Mutations in a nanobody designed against a Paenibacillus DUF2442 domain-containing protein

Target, the DUF2442 domain-containing protein: MNELRAVAIGPDRTEIVVGFGTNEELAAWYRSEVEVSEEEWADYTVSDFPLDKKLEWEDAGEMTLRELVADCSDFPIIAGWED

Starting nanobody, numbered sequentially along the chain: QVQLQESGGGLVQPGGSLRLSCAASGFISSILGMRWYRQAPGEEREFVAFIKSGGDITNYADSVKGRFTISRDNGKNTLYLQMNSLKPEDTAVYFCVALLTTGPDSWGQGTQVTVSS

Modelled complex:
């Protein structure tokens, strides 16, 4: 069964990708959307991000990432503006 | 890629009401949520209200809870802010802001609200 998941991608300021598949697949999608050079990519990390943990989202309040993206249907997406 | 246009501002007496509208156009399917911010002269921008794209989750600044209501229409292209029991401190330019799945937030031009006796 293919489950929705999220990864944090970036060097210092991370963006959150929500979608299906492995970290590698989501990172590849991210690179295709956000033109990141091979040179820049060398400093990027990709790590799991909790989909179901209550978090404070800037000027949106407390909710889980799953709640934030519940109305989206065309994954993957970039959903992160939390540092 | 998302354009926002606010309307409905104006001059109102303390205790009065106004309803602001924000029309969204362009790639509206990329909207995760929408916000109202306000800015009084010489002040920093202040969060007012948030609504998630599905309409099921809202959040308000403490200063407006119980007086302001954020909502959206059936087509999800128009955002509203119903402002009741208005006070002079609510005087500001009000901005509509869209949070996008694809890039930086999109901002409207703002609409002036003046609460004065």
């Amino acid at each position: 069964m293919n489950e929705l998941r999220a990864v944090a991608i970036g060097p210092d300021r991370t963006e959150i990708v929500v979608g299906f598949g492995t970290n590698e697949e989501l990172a590849a999608w991210y690179r295709s959307e956000v033109e990141v050079s091979e040179e820049e990519w060398a400093d990027y990390t990709v790590s799991d991000f909790p989909l179901d943990k209550k978090l404070e989202w800037e000027d949106a309040g407390e909710m889980t990432l799953r709640e934030l993206v519940a109305d989206c249907s065309d994954f993957p997406i970039i959903a992160g503006w939390e540092d | 890629q998302v354009q926002l246009q606010e309307s409905g501002g104006g001059l109102v007496q303390p205790g009065g009401s106004l309803r602001l509208s924000c029309a969204a156009s362009g790639f509206i399917s990329s909207i995760l949520g929408m916000r109202w911010y306000r800015q009084a002269p010489g002040e920093e921008r202040e969060f007012v209200a948030f609504i998630k794209s599905g309409g099921d989750i809202t959040n308000y600044a403490d200063s407006v809870k119980g007086r302001f209501t954020i909502s959206r229409d059936n087509g999800k292209n128009t955002l509203y802010l119903q402002m009741n029991s208005l006070k002079p401190e609510d005087t500001a330019v009000y901005f509509c802001v869209a949070l996008l799945t694809t890039g930086p937030d999109s901002w409207g031009q703002g609409t002036q609200v003046t609460v004065s006796s």

All structures and binding effects described here came from prediction, and none was measured.

(1) Mutating nanobody glycine 54 to histidine and asparagine 59 to glycine, both in CDR2, sharply lowered computed binding. The backbone of Gly54 had hydrogen-bonded to target Asp71, and Asn59 had rested on target Ala60 and Gly61. The variant had no reliable pose, so crowding by the histidine and loss of the asparagine's packing were only possible explanations. The starting design remained the running best.

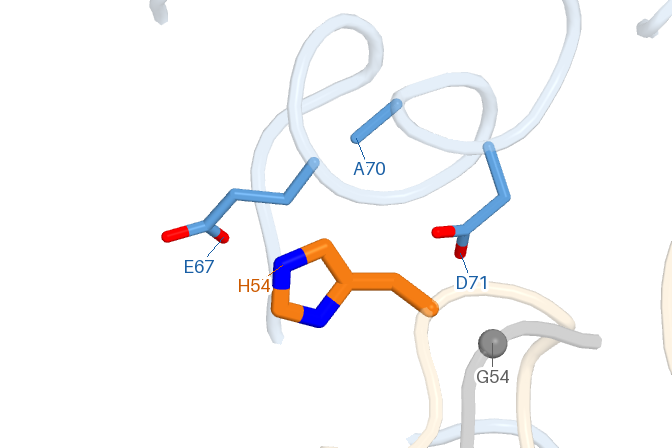
Glycine 54 to histidine, overlaid on the earlier pose near target Glu67, Ala70 and Asp71, with the old side chain gray, the new one orange and target residues blue. In every panel, a dashed line is a polar contact in that particular model; the description keeps to bonds found in a majority of the models.

(2) Leucine 99 to arginine and threonine 101 to serine, in CDR3, left computed binding about level and were not kept. Arg99 lay against target Trp81, as leucine had. Ser101 preserved the packing on target Ile77 and the backbone hydrogen bond to Ile78, suggesting that threonine's methyl group was dispensable. Elsewhere, nanobody Arg35 exchanged its hydrogen bonds to the backbone of target Glu58 and Asp59 for a salt bridge with Asp59, and nanobody Asn59 bonded to the Asp59 backbone.

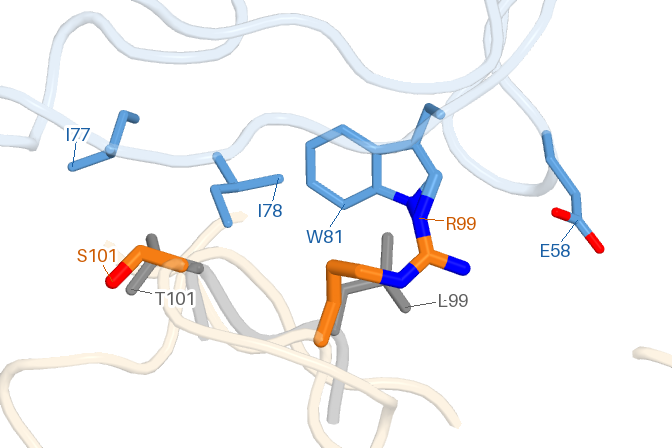
Threonine 101 to serine and leucine 99 to arginine, with target Glu58, Ile77, Ile78 and Trp81.

(3) Computed binding fell steeply with aspartate 56 to leucine in CDR2 and threonine 101 to valine. Asp56 had sat close to the like charge of target Asp71, so removing it might have relieved repulsion, while valine resembles threonine in shape but lacks the hydroxyl. The variant could not be placed confidently, and the earlier contacts did not explain the loss.

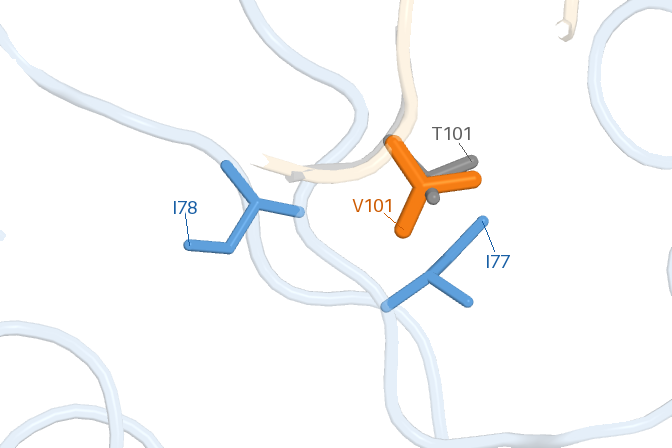
Threonine 101 to valine, overlaid on the earlier pose beside target Ile77 and Ile78.

(4) A variant combining leucine 32 to isoleucine in CDR1 with phenylalanine 50 to leucine and serine 53 to threonine in CDR2 showed a large drop in computed binding. Leu32 had packed against target Val69 and Ala79, Phe50 had covered Ala60, and Ser53 had grazed Asp71. No dependable pose emerged. Although each mutation was conservative, altered branching and a missing aromatic ring may have spoiled the nonpolar fit.

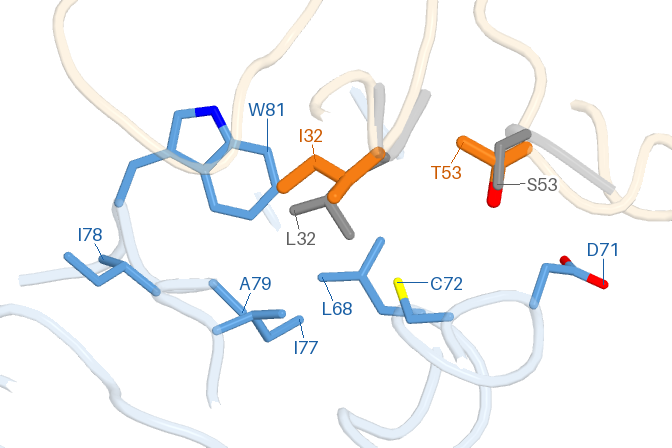
Leucine 32 to isoleucine and serine 53 to threonine, overlaid on the earlier pose near target Leu68, Asp71, Cys72 and Ala79.

(5) With arginine 35 to aspartate in CDR1 and aspartate 56 to histidine, computed binding went far down. Arg35 had reached the backbone of target Glu58 and Asp59. An aspartate would bring negative charge toward that acidic loop, plausibly outweighing any relief from removing the nanobody's charge near target Asp71. The pose was too uncertain to confirm this.

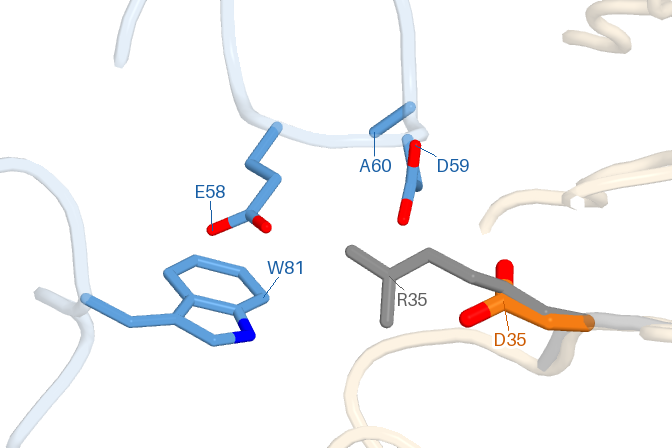
Arginine 35 to aspartate, overlaid on the earlier pose near target Glu58, Asp59, Ala60 and Trp81.

(6) Leucine 32 to methionine together with arginine 35 to histidine reduced computed binding. The more flexible methionine may have fitted less snugly against target Val69 and Ala79, and the shorter, mostly neutral histidine may have fallen short of the acidic loop. Without a trustworthy pose, neither idea could be checked.

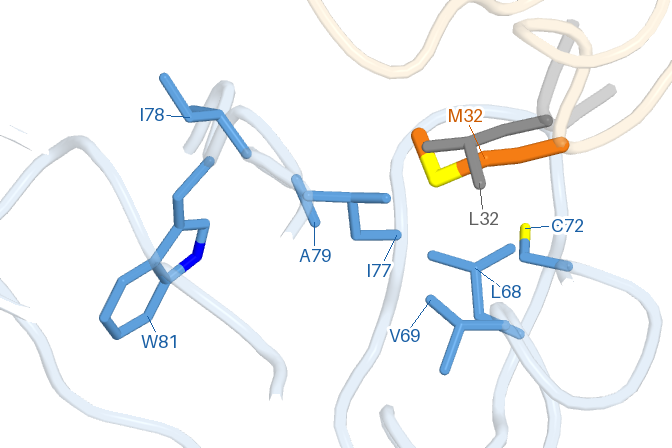
Leucine 32 to methionine, with target Leu68, Val69, Cys72, Ile77, Ile78, Ala79 and Trp81.

(7) Arginine 35 to glutamate, glycine 54 to tyrosine and threonine 101 to glycine together sent computed binding down sharply. The variant, which had no credible pose, placed an acid where arginine had met target Glu58 and Asp59, added a bulky ring where the backbone had met Asp71, and removed the side chain resting on Ile77. Any of these could have contributed.

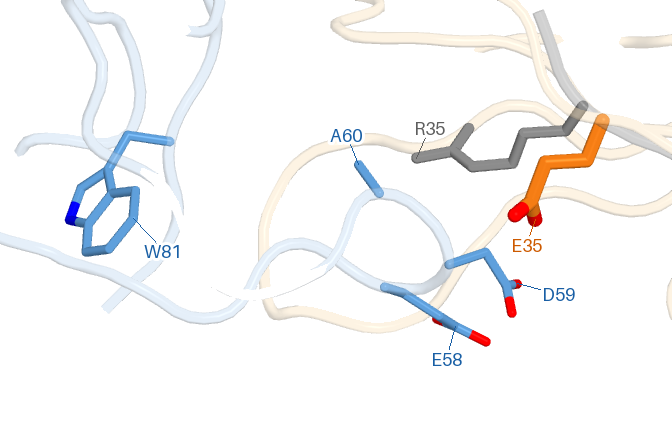
Arginine 35 to glutamate, with target Glu58, Asp59, Ala60 and Trp81.

(8) A large fall in computed binding followed phenylalanine 50 to isoleucine and lysine 52 to methionine, both in CDR2. Lys52 had packed along the target helix at Glu67 and Leu68, hydrogen-bonded to the Glu67 backbone and formed a salt bridge with Asp71. Methionine could mimic its hydrocarbon stem but not its charged tip. The ring over target Ala60 was also removed, and no convincing pose was found.

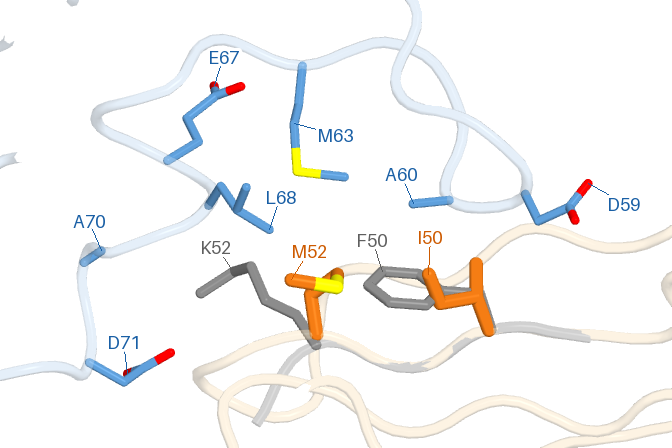
Lysine 52 to methionine and phenylalanine 50 to isoleucine, overlaid on the earlier pose near target Ala60, Glu67, Leu68 and Asp71.

(9) Lysine 52 to arginine with glycine 54 to alanine also cut computed binding severely and left the pose unresolved. Retaining the positive charge was therefore not enough in this pair. Arginine's broader head may have fitted poorly between target Glu67 and Asp71, or even a methyl group at position 54 may have disturbed the backbone's approach to Asp71.

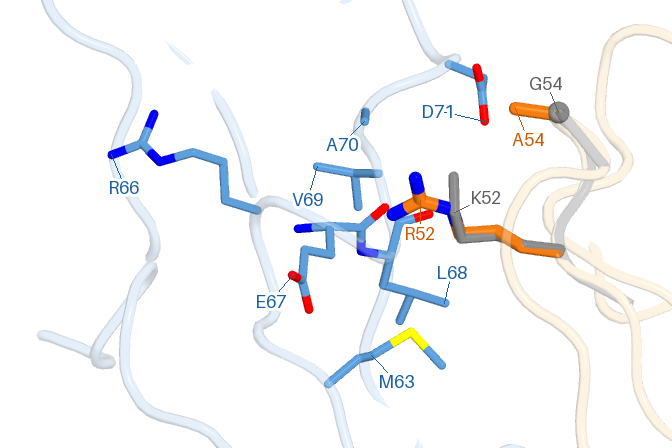
Lysine 52 to arginine and glycine 54 to alanine, overlaid on the earlier pose near target Glu67, Leu68, Ala70 and Asp71.

(10) Computed binding dropped markedly on mutating nanobody asparagine 59 to aspartate and threonine 101 to aspartate. The original residues had lain against uncharged target strands, at Ala60 and Gly61 and at Ile77, respectively. Partly burying carboxylates there, on an already acidic target, would probably be costly, although no reliable pose was available to show it.

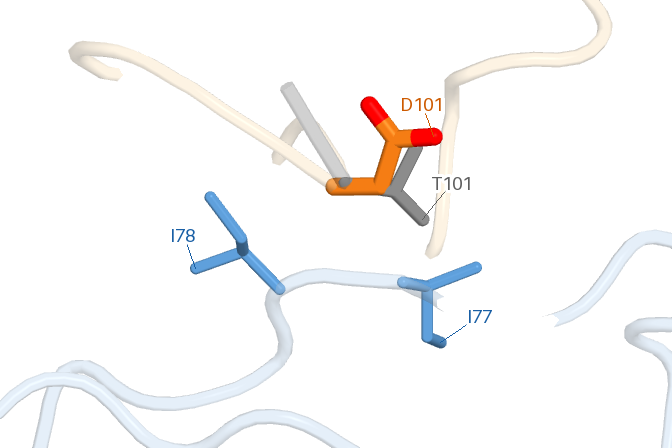
Threonine 101 to aspartate, overlaid on the earlier pose beside target Ile77 and Ile78.

(11) Lysine 52 to valine and threonine 101 to phenylalanine produced a steep decline in computed binding, with no confident placement. Valine could not reproduce lysine's polar bonds to target Glu67 and Asp71, and phenylalanine may have been too large where the CDR3 backbone paired with target Ile78. None of the mutations up to this point was carried forward.

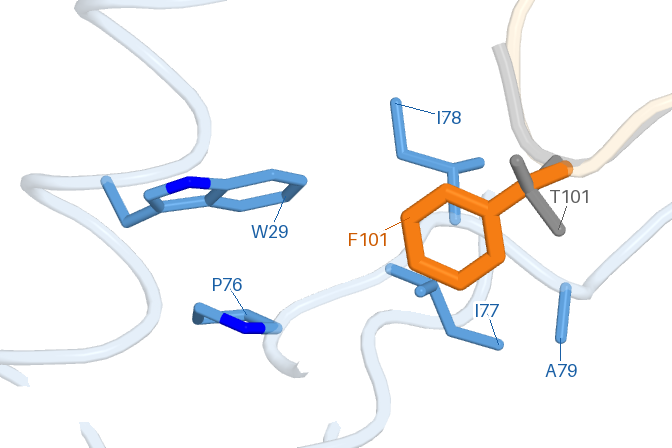
Threonine 101 to phenylalanine, overlaid on the earlier pose near target Trp29, Pro76, Ile77, Ile78 and Ala79.

(12) Serine 29 to tyrosine in CDR1 and threonine 102 to arginine in CDR3 raised computed binding, and the variant became the running best. Neither original residue had made a stable contact. Arg102 now lay against Trp29 and formed a salt bridge with Glu33, both on a target helix, and hydrogen-bonded to the backbone of target Pro76. Its long, cationic side chain suited this aromatic and acidic site. Nanobody Tyr29 only brushed Glu33, so the contacts pointed toward arginine, though the mutations were not tested separately.

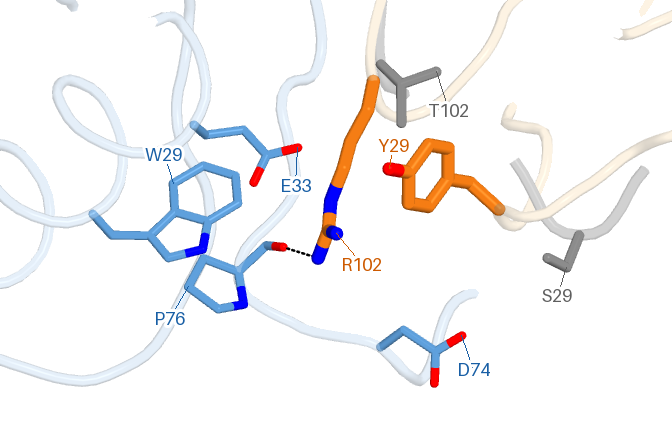
Threonine 102 to arginine and serine 29 to tyrosine, with target Trp29, Glu33, Asp74 and Pro76.

(13) Against the new running best, leucine 32 to phenylalanine, lysine 52 to arginine and arginine 102 to leucine lowered computed binding greatly. Leucine could not maintain Arg102's bonds to target Glu33 and Pro76, and the larger residues at 32 and 52 may have crowded the target helix spanning Glu67 to Val69. No dependable pose was obtained, and the variant was dropped.

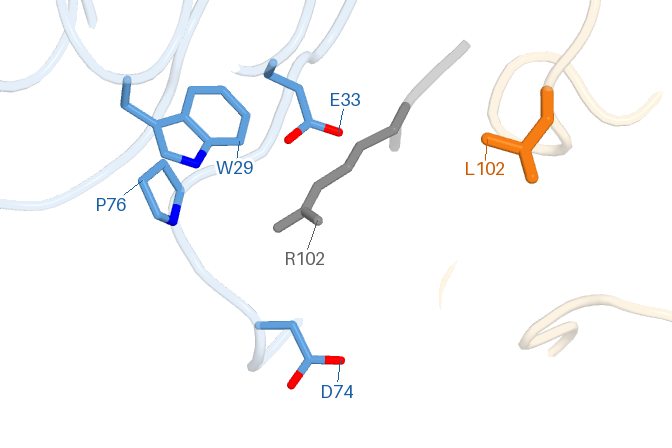
Arginine 102 to leucine, overlaid on the earlier pose near target Trp29, Glu33, Asp74 and Pro76.

(14) Computed binding was much lower with nanobody asparagine 59 to serine and threonine 101 to valine, and the pair was not kept. Serine may have been too short to pack on target Ala60 and Gly61. Valine beside target Ile77 accompanied a large loss, as in variant 3, but again with a second mutation and an uncertain pose, so its own effect remained unknown.

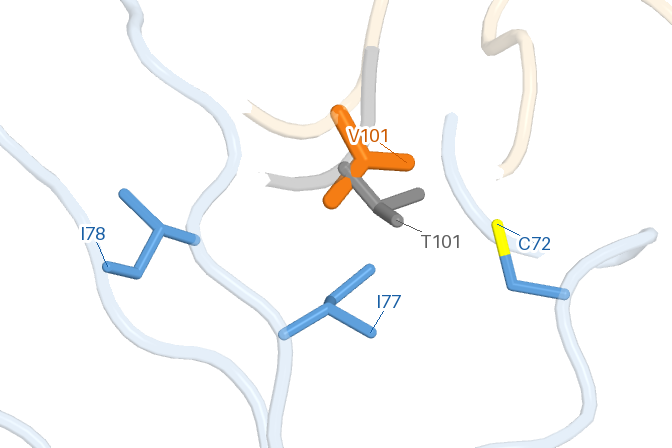
Threonine 101 to valine, with target Cys72, Ile77 and Ile78.

(15) Arginine 35 to asparagine with leucine 100 to isoleucine, in CDR3, increased computed binding, and both were carried forward. Asn35 gave up arginine's backbone hydrogen bonds and scarcely reached target Asp59, while Ile100, like leucine, only grazed target Ile78. Nanobody Asn59 also lost contact with target Gly61. The gains appeared elsewhere in CDR1, where Tyr29 packed on target Asp74, and Ser30 packed on Cys72 and hydrogen-bonded to the Ser73 backbone. The nanobody may have settled differently against this loop. Arginine was evidently not essential at position 35.

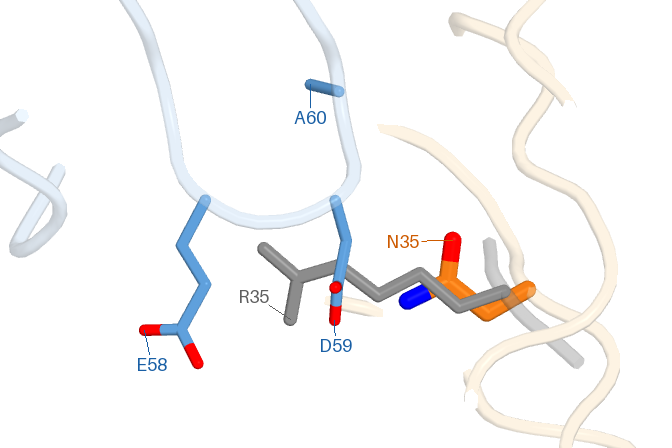
Arginine 35 to asparagine, with target Glu58, Asp59 and Ala60.

(16) Isoleucine 57 to asparagine in CDR2 and leucine 99 to lysine brought computed binding down and were set aside. Leu99 no longer had a stable contact in the running best, whereas Lys99 formed a salt bridge with target Asp59. Asn57 still lay on target Met63, but a polar amide was probably a poorer partner than isoleucine for that nonpolar side chain. Nanobody Ser30 also lost its hydrogen bond to target Ser73.

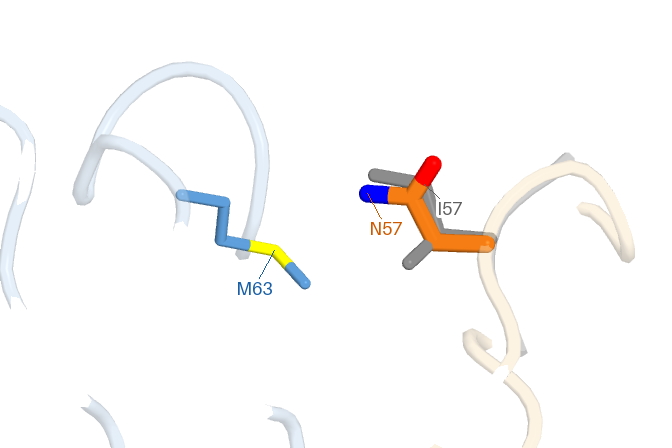
Isoleucine 57 to asparagine, beside target Met63.

(17) Computed binding decreased with leucine 99 to tyrosine and threonine 101 to alanine, leaving variant 15 as the running best. Tyr99 merely skimmed target Glu58 and Asp59 and offered them no countercharge. Ala101 only lightly touched target Ile78 and Ala79, without threonine's packing on Ile77 or backbone bond to Ile78. Hydrogen bonds from nanobody Ser30 to target Ser73 and from Arg102 to the target Asp74 backbone also disappeared, suggesting a loosening along this edge.

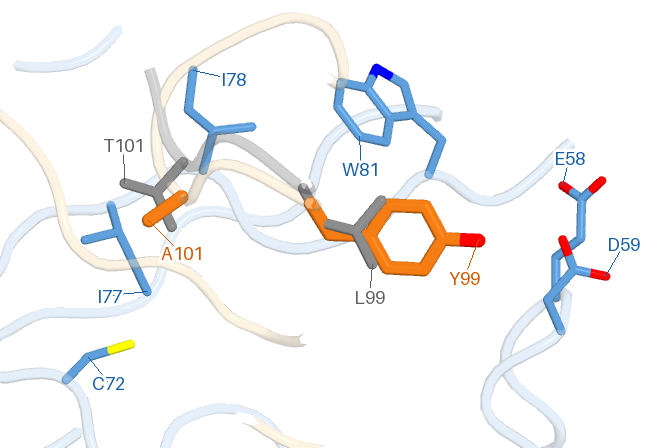
Threonine 101 to alanine and leucine 99 to tyrosine, with target Glu58, Asp59, Cys72, Ile77, Ile78 and Trp81.

(18) Phenylalanine 50 to valine and glycine 54 to asparagine caused a large loss of computed binding and were discarded. Valine offered less surface to target Ala60, and asparagine added a side chain where the backbone had bonded to target Asp71. As with every earlier variant altering either position, no reliable pose resulted.

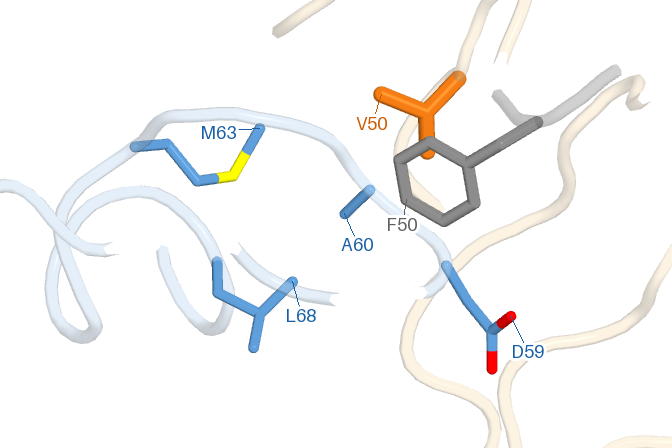
Phenylalanine 50 to valine, with target Asp59, Ala60, Met63 and Leu68.

(19) Leucine 99 to lysine, threonine 101 to alanine and proline 104 to arginine, all in CDR3, moved computed binding up and gave a new running best. Lys99 packed on target Asp59 and formed a salt bridge with it, this time with nanobody Ile57 intact. Ala101 retained the Ile77 packing and the Ile78 backbone bond, so their loss in variant 17 was not inevitable with alanine. Position 104 made no stable contact before or after, though arginine may have altered the loop's shape or complemented the target's negative charge. Nanobody Lys52 gained packing on target Met63 and Arg102 a salt bridge with Asp74, while Tyr29 left Asp74. No single mutation could be credited.

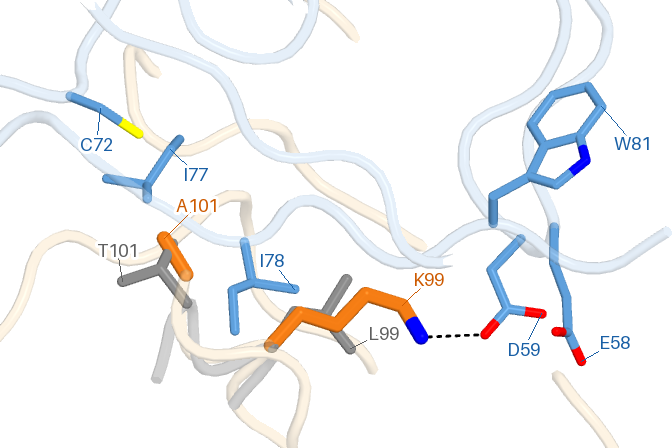
Threonine 101 to alanine and leucine 99 to lysine, with target Glu58, Asp59, Cys72, Ile77, Ile78 and Trp81.

Variant 19 was the best overall, with computed binding far above that of the starting design and a moderately confident predicted interface. It carried Tyr29, Asn35, Lys99, Ile100, Ala101, Arg102 and Arg104.

Final nanobody: QVQLQESGGGLVQPGGSLRLSCAASGFIYSILGMNWYRQAPGEEREFVAFIKSGGDITNYADSVKGRFTISRDNGKNTLYLQMNSLKPEDTAVYFCVAKIARGRDSWGQGTQVTVSS

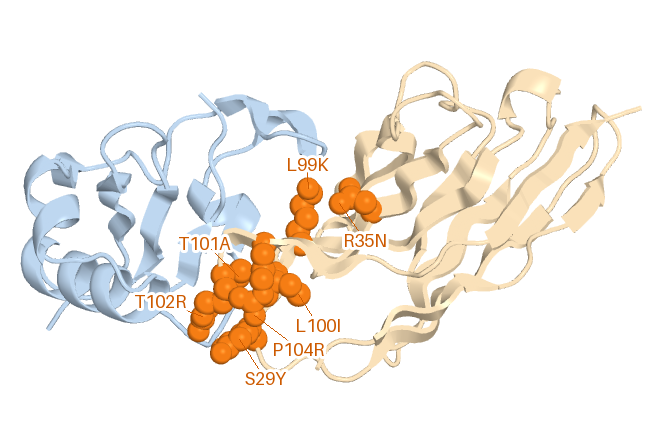
The final complex, with the target pale blue, the nanobody pale orange and side chains differing from the start as orange spheres.

The predictions favored positive side chains positioned against the target's acids: nanobody Lys52 at Asp71, Lys99 at Asp59, and Arg102 at Glu33 and Asp74, where it also packed on Trp29. Between these sites they favored nonpolar packing, with Leu32 on target Leu68, Val69 and Ala79, Phe50 on Ala60, and Ile57 on Met63. Framework Tyr37 and Phe47 enclosed target Asp59, and nanobody Asn59 bonded to its backbone. Small residues suited the close approaches: Ser30 at the target loop from Cys72 to Asp74, Gly54 at Asp71, and Ala101 and Gly103 pairing backbone to backbone with Ile78.

The predictions disfavored acids at nanobody positions 35, 59 and 101, any side chain tried at 54, a bulky ring at 101, a polar residue at 57, and replacement of Leu32, Phe50, Lys52 or Arg102. Because every variant combined mutations, these preferences were inferred from groups of changes and were not established position by position.